Our starting design is an antibody Fv that lies across the strands of a DUF4783 domain-containing protein from Bacteroidota. Every structure and every effect on binding described here is predicted by computation, not measured.

The target: MITKKRIANFKWLSMISLLMFISIQHSAQAQTSSIPNEIVSALSNGDANRLSAYLNDNVELFIENKNDIYSRQQAVSILNDFFHRFKVSDFKVIHQGNRDNSSFIIGILSTATENFRVYILTRKSDNKTIILQLRIETSNE

The starting design: VH: QVQLQESGPGLVKPSQTLSLTCSFSGFGLLLSLMDVGWIRQPSGKGLEWLAYITYDDEKYYNPSLKSRLTISKDTSKNQVSLKITSVTAADTAVYFCARESFFKFDYWGQGTLVTVSS VL: DIQMTQSTSSLSASVGDRVTITCRASQRIDNQLAWYQQKPGKAVKLLIYYADSLQSGVPSRFSGSGSGTDYTLTISSLQQEDFATYFCQQYLTYPTTFGQGTKLEIK

Predicted starting complex, target first:
């Protein structure tokens, strides 16, 4: 079973009807993100404290070739240390998608010394968007 | 490293219920943070997705099989289970469990063969 | 349901060859496609996701391409360990579906 496909099946059918009624020119924009712009902005500024509001109580974090599950506070501490060592100049989304209550972004995090590929998986639960997984990998050039 | 291992009965008679268990080990042993799916492969055929269970206990089933499938998890035992009722020879397959991440399956078990034989 | 078709069920090649395996979806899938490697008695391995993104730990000789309904997996220089069956998967829509597989045999 596809994870939380109810949103895609039910809401896409309703949205298709509504889109035909409203206008065609913004349909491509409707699929680009259900992830809050605040998450993208926090990454663009290397601001782990702003990410904290969106982290699950326990989050899977892959960073510097270590993968583990951390509390929100531990994850913020690790990300703060990472952003202190790697000063972010930009974050550019290169892929994104939505299925049911889940959404992902894949982007390129630019720093003064090297670029990183960042993966963010979110889920909407109890009307809140939360980050379940965050991965920061060295970018393949 | 994450490891998944399927266990099942090997042989099941027609009309009975097939029960499968997926056990997890390695890093991040918290099933409360993982989505887990079941996929099967009949001999010489392709893969067929059967079901998911999400970290927050939502359950999704392949519509072609939904009336016969039950997926559940036991986080205290770090296990996910699948039951298939009223089995026939068409249910003979290798059964895999796998972790879903970013809508695809990034860690798989090695599979367990189940034969339905009258 | 979206049907995934791998028109070639078996392919023979030599070590060092460039190999291309194709996958066609019955409708557009917005690059929400993964490639898997399956060897007998071993866990299935994710190779490529989002049509062209390489999974961590997968050798760089593997690559993916395509858009719309037509997708390819390429092995740029075939190695002995690449003997396996390869499957594509669409994950745009419910239910997620797989191709029938292409078995790669090394001469």
């Amino acid at each position: 079973m596809i994870t939380k496909k109810r949103i895609a099946n039910f809401k896409w059918l309703s949205m298709i009807s509504l889109l035909m009624f409203i206008s065609i020119q913004h349909s491509a924009q409707a699929q680009t993100s259900s992830i809050p712009n605040e998450i993208v902005s926090a990454l663009s500024n290397g601001d782990a404290n702003r990410l904290s509001a969106y982290l699950n109580d326990n989050v899977e974090l892959f960073i510097e070739n270590k993968n583990d599950i951390y509390s929100r506070q531990q994850a913020v501490s690790i990300l703060n240390d990472f952003f202190h060592r790697f000063k972010v100049s930009d974050f550019k989304v290169i892929h994104q998608g939505n299925r049911d209550n889940s959404s992902f972004i894949i982007g390129i995090l630019s720093t003064a010394t090297e670029n990183f590929r960042v993966y963010i998986l979110t889920r909407k639960s109890d009307n809140k968007t939360i980050i379940l997984q965050l991965r920061i990998e060295t970018s393949n050039e | 490293q994450v490891q998944l291992q399927e266990s099942g009965p090997g042989l099941v008679k027609p009309s009975q219920t097939l029960s499968l268990t997926c056990s997890f080990s390695g890093f991040g042993l918290l099933l409360s943070l993982m989505d887990v799916g079941w996929i099967r492969q009949p001999s010489g055929k392709g893969l067929e997705w059967l079901a998911y269970i999400t970290y927050d206990d939502e359950k999704y089933y392949n519509p072609s099989l939904k009336s016969r499938l039950t997926i559940s998890k036991d986080t205290s035992k770090n296990q996910v289970s699948l039951k298939i009722t009223s089995v026939t020879a068409a249910d003979t397959a290798v059964y895999f469990c796998a972790r879903e991440s970013f809508f695809k399956f990034d860690y798989w078990g090695q599979g367990t063969l189940v034969t339905v034989s009258s | 349901d979206i049907q995934m078709t791998q028109s070639t069920s078996s392919l023979s090649a030599s070590v060092g060859d460039r190999v291309t395996i194709t996958c066609r979806a019955s409708q557009r899938i917005d690059n929400q496609l993964a490639w898997y490697q399956q060897k007998p008695g071993k866990a299935v391995k994710l190779l490529i996701y989002y049509a062209d993104s390489l999974q961590s730990g997968v050798p760089s000789r593997f690559s993916g391409s395509g858009s719309g309904t037509d997708y390819t997996l390429t092995i740029s220089s075939l190695q002995q360990e690449d003997f396996a069956t390869y499957f594509c998967q669409q994950y745009l829509t419910y239910p997620t579906t797989f191709g029938q597989g292409t078995k790669l045999e090394i001469k």

Numbering runs sequentially along each chain, not by an antibody scheme. Binder residues are marked VH or VL, and all others belong to the target.

At the centre, CDR-H3 sets VH F102 and VH F103 against the surface around target F104. Salt bridges join VH D35 to target R123, VH R99 to target E60, and VH E100 to target R99. CDR-H1 leans on target I69, while VL Y49 and VL Y50 cover the region around target H95, I106 and Y119. Each round modifies the best design so far, which we call the parent sequence.

Round one tries VH Y60R in CDR-H2, where the tyrosine has no lasting contact with the target. The swap is predicted to improve binding and enters the parent sequence. The arginine forms a salt bridge with target D100, and the pose shifts, moving VH F102 toward target N98, R99 and S102. Giving that acidic loop residue a partner is the likely benefit.

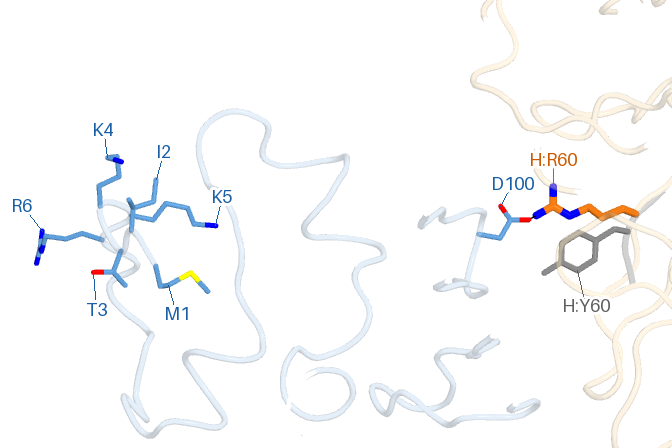
VH Y60R, with the old side chain in gray, the new one in orange, and target residues, including D100, in blue. The close-ups each come from a single predicted structure, whose polar contacts are dashed; the text counts only contacts that most of the models share.

Round two combines VH L33T/S101Q/F102H with VL Y94H. VH L33 rests on target N58 and I69, VH S101 hydrogen-bonds to Q133, VH F102 lies against a patch including F104 and L121, and VL Y94 grazes R99. The variant scores far below the parent sequence. It cannot be placed reliably on the target, so we have no new contacts to read. Making two hydrophobic contact residues more polar may be responsible.

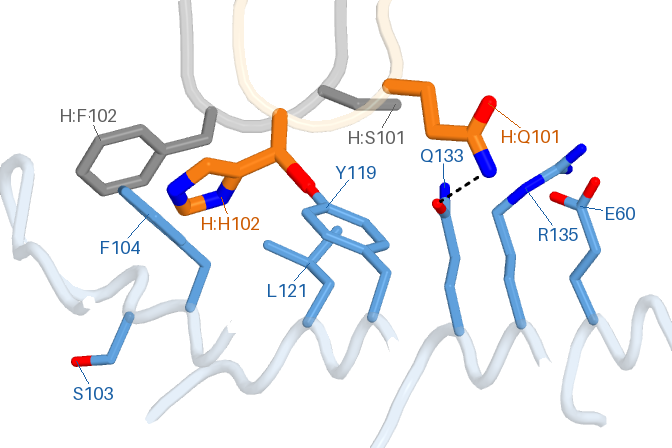
VH S101Q/F102H, with target F104, Y119, L121 and Q133.

In round three we have VH L30R/L31A/F105Y and VL Y94W. VH L30 touches target I69 and VL Y94 brushes R99, while the other two make no consistent contact. Predicted binding is improved, and all four swaps are kept. VH R30 still meets I69 and adds a salt bridge to target E60. VL W94 lies against target R99 and hydrogen-bonds to D100, and a shift in pose returns VH F102 to Y119 and I120. The new charge pair plausibly helps, though we cannot separate its share.

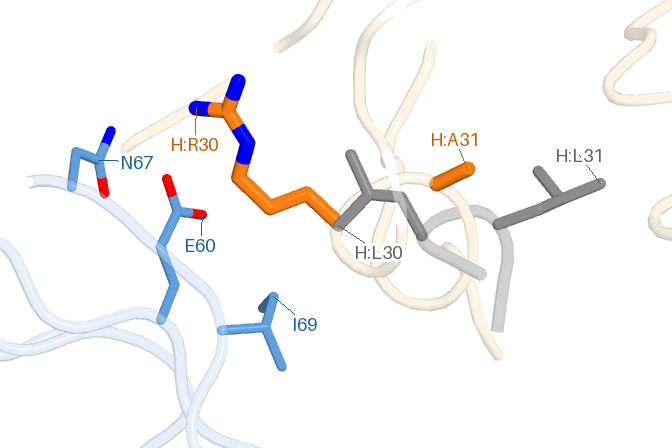
VH L30R/L31A, with target E60, N67 and I69.

Round four brings VH S32L/E58N and VL Q32E. VH S32 has no regular partner, and VL Q32 rests on target F104. VH E58 bonds with target R123 and N101, but also sits near the like-charged D100. This set is predicted to boost binding and is carried forward. VH L32 just reaches target N58, VH N58 just reaches N101, and VL E32 adds a hydrogen bond to H95. Nearby, VL D52 gains a salt bridge to R117, and VL Y49 trades its hydrogen bond with Y119 for bonds to R135 and E137. Less repulsion at D100 and the new link to H95 could both contribute.

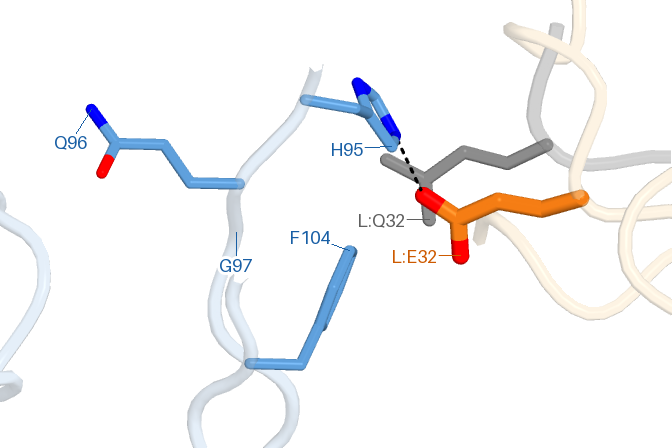
VL Q32E, with target H95 and F104.

Round five is a single swap, VH F103Q, at a ring that sits against target R99, S102 and F104. Predicted binding is sharply reduced. The glutamine keeps only R99, the pose moves, and VL E32 comes away from F104. A flexible amide apparently cannot replace the broad nonpolar face of phenylalanine.

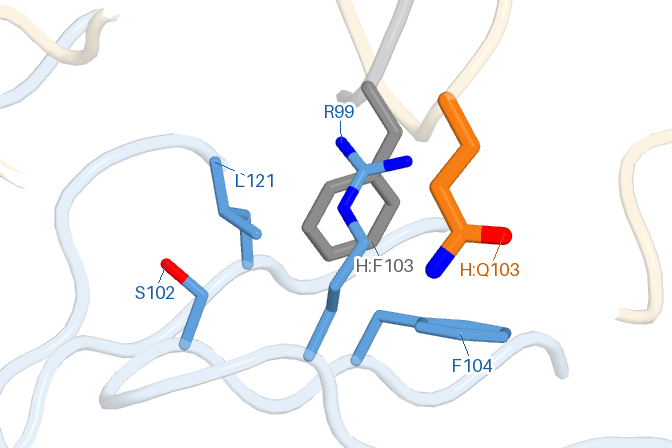
VH F103Q, with target R99, S102, F104 and L121.

Round six tests VL Y91L in CDR-L3, where the tyrosine currently has no stable contact with the target. It scores below the parent sequence. The leucine's backbone hydrogen-bonds to target R99, but the hydrogen bonds from VH Y52 to D100 and from VL E32 to H95 disappear. Perhaps the tyrosine supports the neighbouring loops, and so matters indirectly.

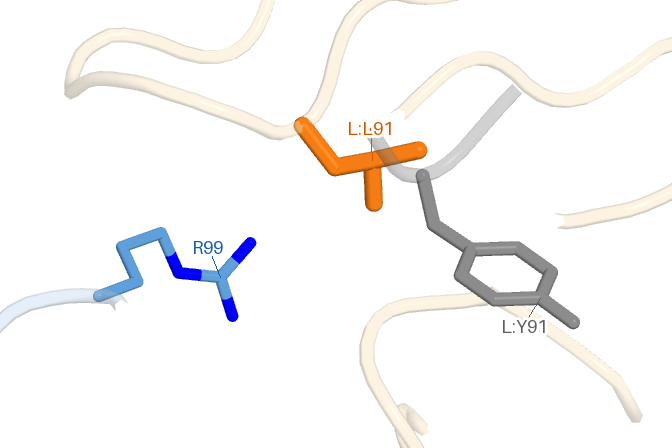
VL Y91L, with target R99.

Round seven takes us to CDR-H3 for VH K104S, another position without a persistent target contact. This variant scores above the parent sequence and replaces it. The serine does not engage the target either, so the contacts leave the gain unexplained. Removing a positive charge may suit this arginine-rich site, but that is conjecture.

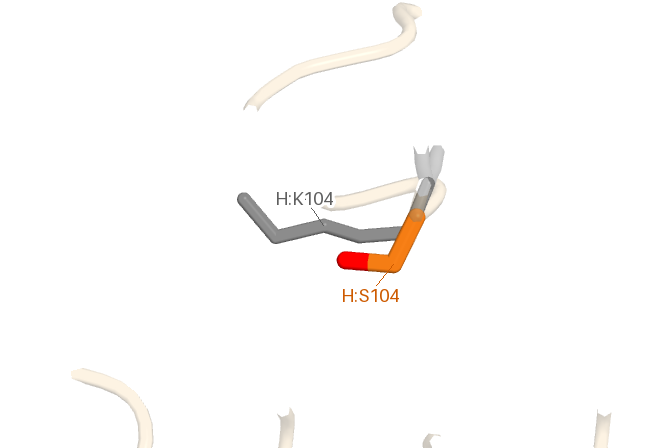
VH K104S, with no target residue near enough to be drawn.

Round eight joins VH Y55R/S101T to VL Y50N. VH Y55 lies on target R123 and L132, VH S101 bonds to Q133, and VL Y50 covers H95 and I106. Together the swaps are predicted to impair binding severely. VH R55 keeps L132 but brings its positive charge close to R123. VH T101 retains its hydrogen bond, VL N50 exchanges H95 for F104, and the salt bridge from VH R30 to E60 is lost. Repulsion and the removal of two aromatic rings are both reasonable suspects.

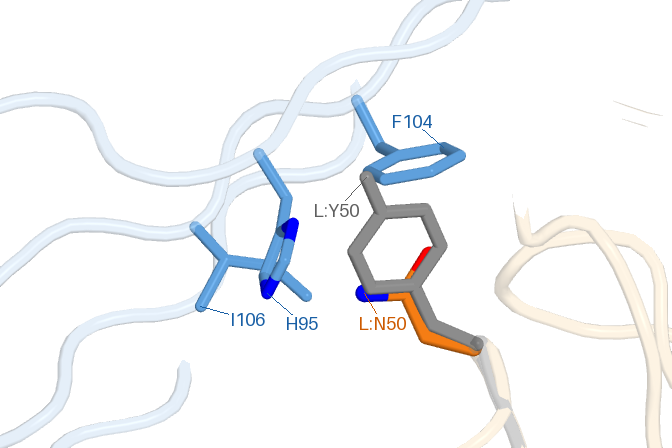
VL Y50N, with the old binder overlaid on the new pose, beside target H95, F104 and I106.

In round nine the swaps are VH L29R/R30L and VL E32Q. Both VH residues touch target I69, VH R30 also pairs with E60, and VL E32 contacts H95 and F104. Predicted binding is reduced. VH R29 reaches I69 without taking over the salt bridge, VH L30 merely rests against E60 and I69, and VL Q32 holds only F104. This fits the idea that the polar links to E60 and H95 are useful, and that an arginine one position over is no substitute.

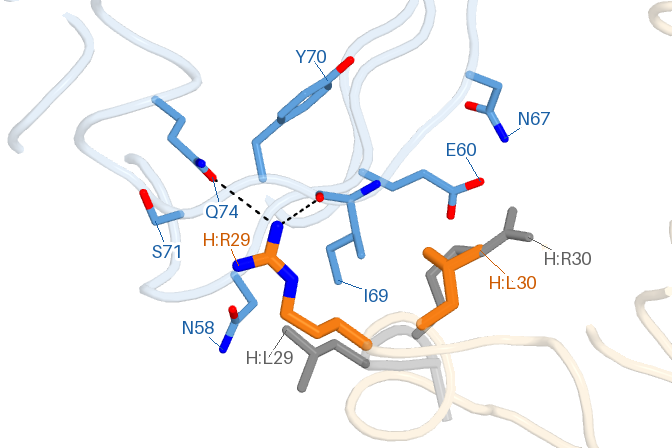
VH L29R/R30L, with target N58, E60 and I69.

Round ten makes VH L29R/T54S/N58E/F102L. The first three positions touch target I69, R123 and N101 respectively, while VH F102 spans F104, Y119, I120, L121, Q133 and R135. The combination is predicted to diminish binding. VH R29 adds a hydrogen bond to target N58, but VH S54 hardly reaches R123, and VH L102 loses I120, L121 and R135. VH E58, again close to D100, pairs with R123 while VH D35 loses that bridge. Thinner central packing and renewed repulsion may outweigh the gains.

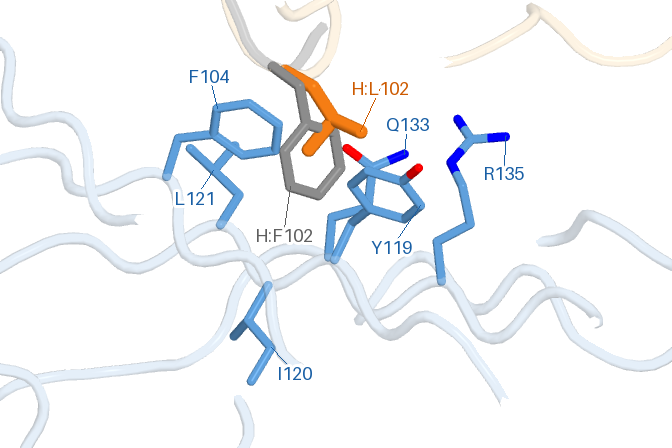
VH F102L, with target F104, Y119, I120, L121, Q133 and R135.

For round eleven, consider VH N58D/S101G with VL S53T. Each old residue makes hydrogen bonds: VH N58 to target N101, VH S101 to Q133, and VL S53 to R117 and Y119. The result scores far below the parent sequence. VH D58 has no dependable contact, VH G101 only skims Q133, and VL T53 simply leans on Y119. Losing those bonds together probably accounts for much of the drop, and glycine may also loosen CDR-H3.

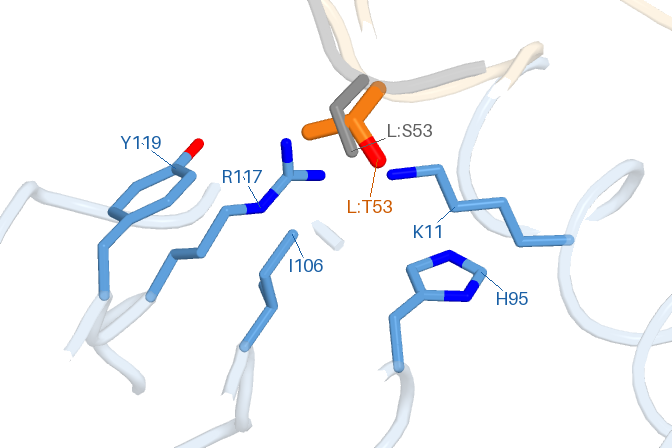
VL S53T, with the old binder overlaid on the new pose, beside target I106, R117 and Y119.

Round twelve tries VL W94N, where the tryptophan by now has no sustained contact with the target. Predicted binding is essentially unchanged, and the parent sequence keeps its tryptophan. The asparagine finds no partner either, which suggests that the large ring contributes little in this pose.

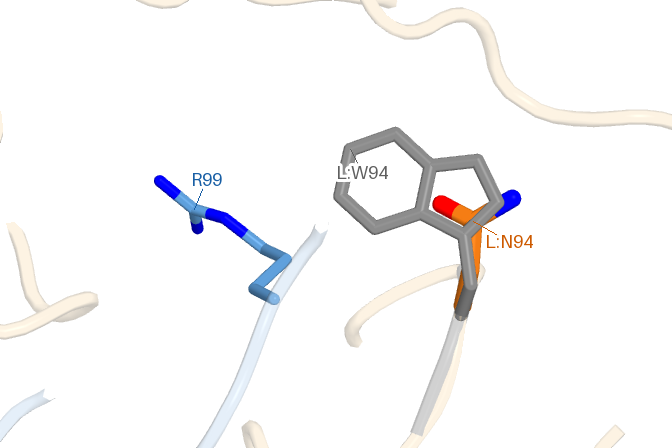
VL W94N, with target R99.

Round thirteen puts VH S101D/F103N together with VL Y91A. VH S101 bonds to target Q133, VH F103 nestles against N98, R99, S102 and F104, and VL Y91 lightly touches R99. These swaps are predicted to diminish binding greatly, and no trustworthy pose emerges. Removing either ring alone has already been costly, so removing both is a likely cause, though the aspartate may add to it.

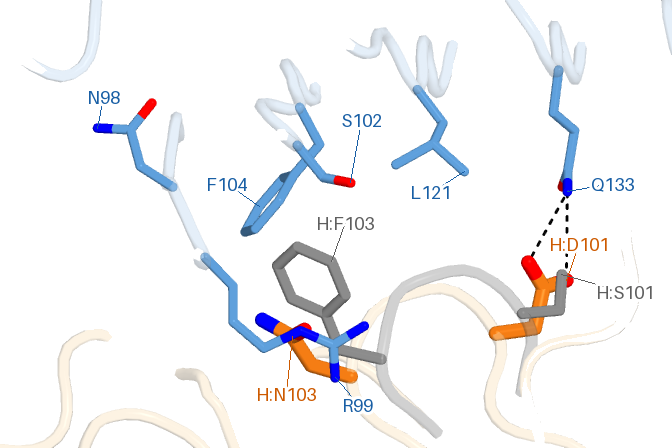
VH S101D/F103N, with target N98, R99, S102, F104 and Q133.

Round fourteen is VL Y50Q, at the tyrosine lying over target H95 and I106. The swap is predicted to impair binding strongly. The glutamine touches F104 and I106 but leaves H95, and VL E32 loses its hold on that histidine as well. The ring seems both to cover H95 and to help position its neighbour.

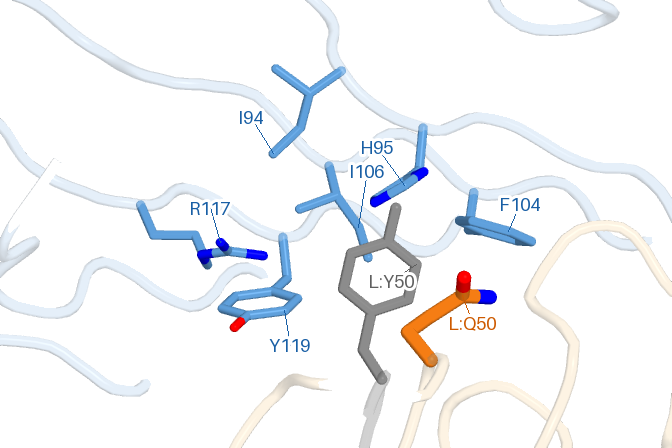
VL Y50Q, with target H95, F104 and I106.

The best design overall is therefore the one from round seven, carrying VH L30R/L31A/S32L/E58N/Y60R/K104S/F105Y and VL Q32E/Y94W. It scores far above the start, and its interface is modelled with confidence.

The final design: VH: QVQLQESGPGLVKPSQTLSLTCSFSGFGLRALLMDVGWIRQPSGKGLEWLAYITYDDNKRYNPSLKSRLTISKDTSKNQVSLKITSVTAADTAVYFCARESFFSYDYWGQGTLVTVSS VL: DIQMTQSTSSLSASVGDRVTITCRASQRIDNELAWYQQKPGKAVKLLIYYADSLQSGVPSRFSGSGSGTDYTLTISSLQQEDFATYFCQQYLTWPTTFGQGTKLEIK

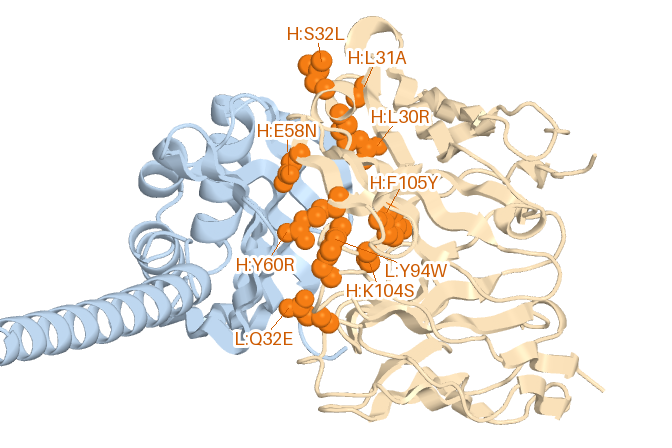
The whole final complex, with the target in pale blue, the binder in pale orange, and side chains that differ from the start as orange spheres.

So what does this target want from a binder? The predictions favor aromatic rings on its strands: phenylalanine at VH 103 against target F104, and tyrosine at VL 50 over H95 and I106. Single swaps back both, along with a seemingly supporting tyrosine at VL 91. The case for VH F102, VH Y55 and the small hydrogen-bonding VH S101 and VL S53 rests on combined swaps.

Around that centre, the predictions favor complementary charges, most clearly VH R60 opposite target D100. Less certainly, they also favor VH R30 opposite target E60, VL E32 beside H95, and a neutral amide at VH 58. Serine is preferred to lysine at VH 104. What they argue against is trading the central rings for small or polar side chains, and probably also placing an acid beside target D100 or a base beside target R123.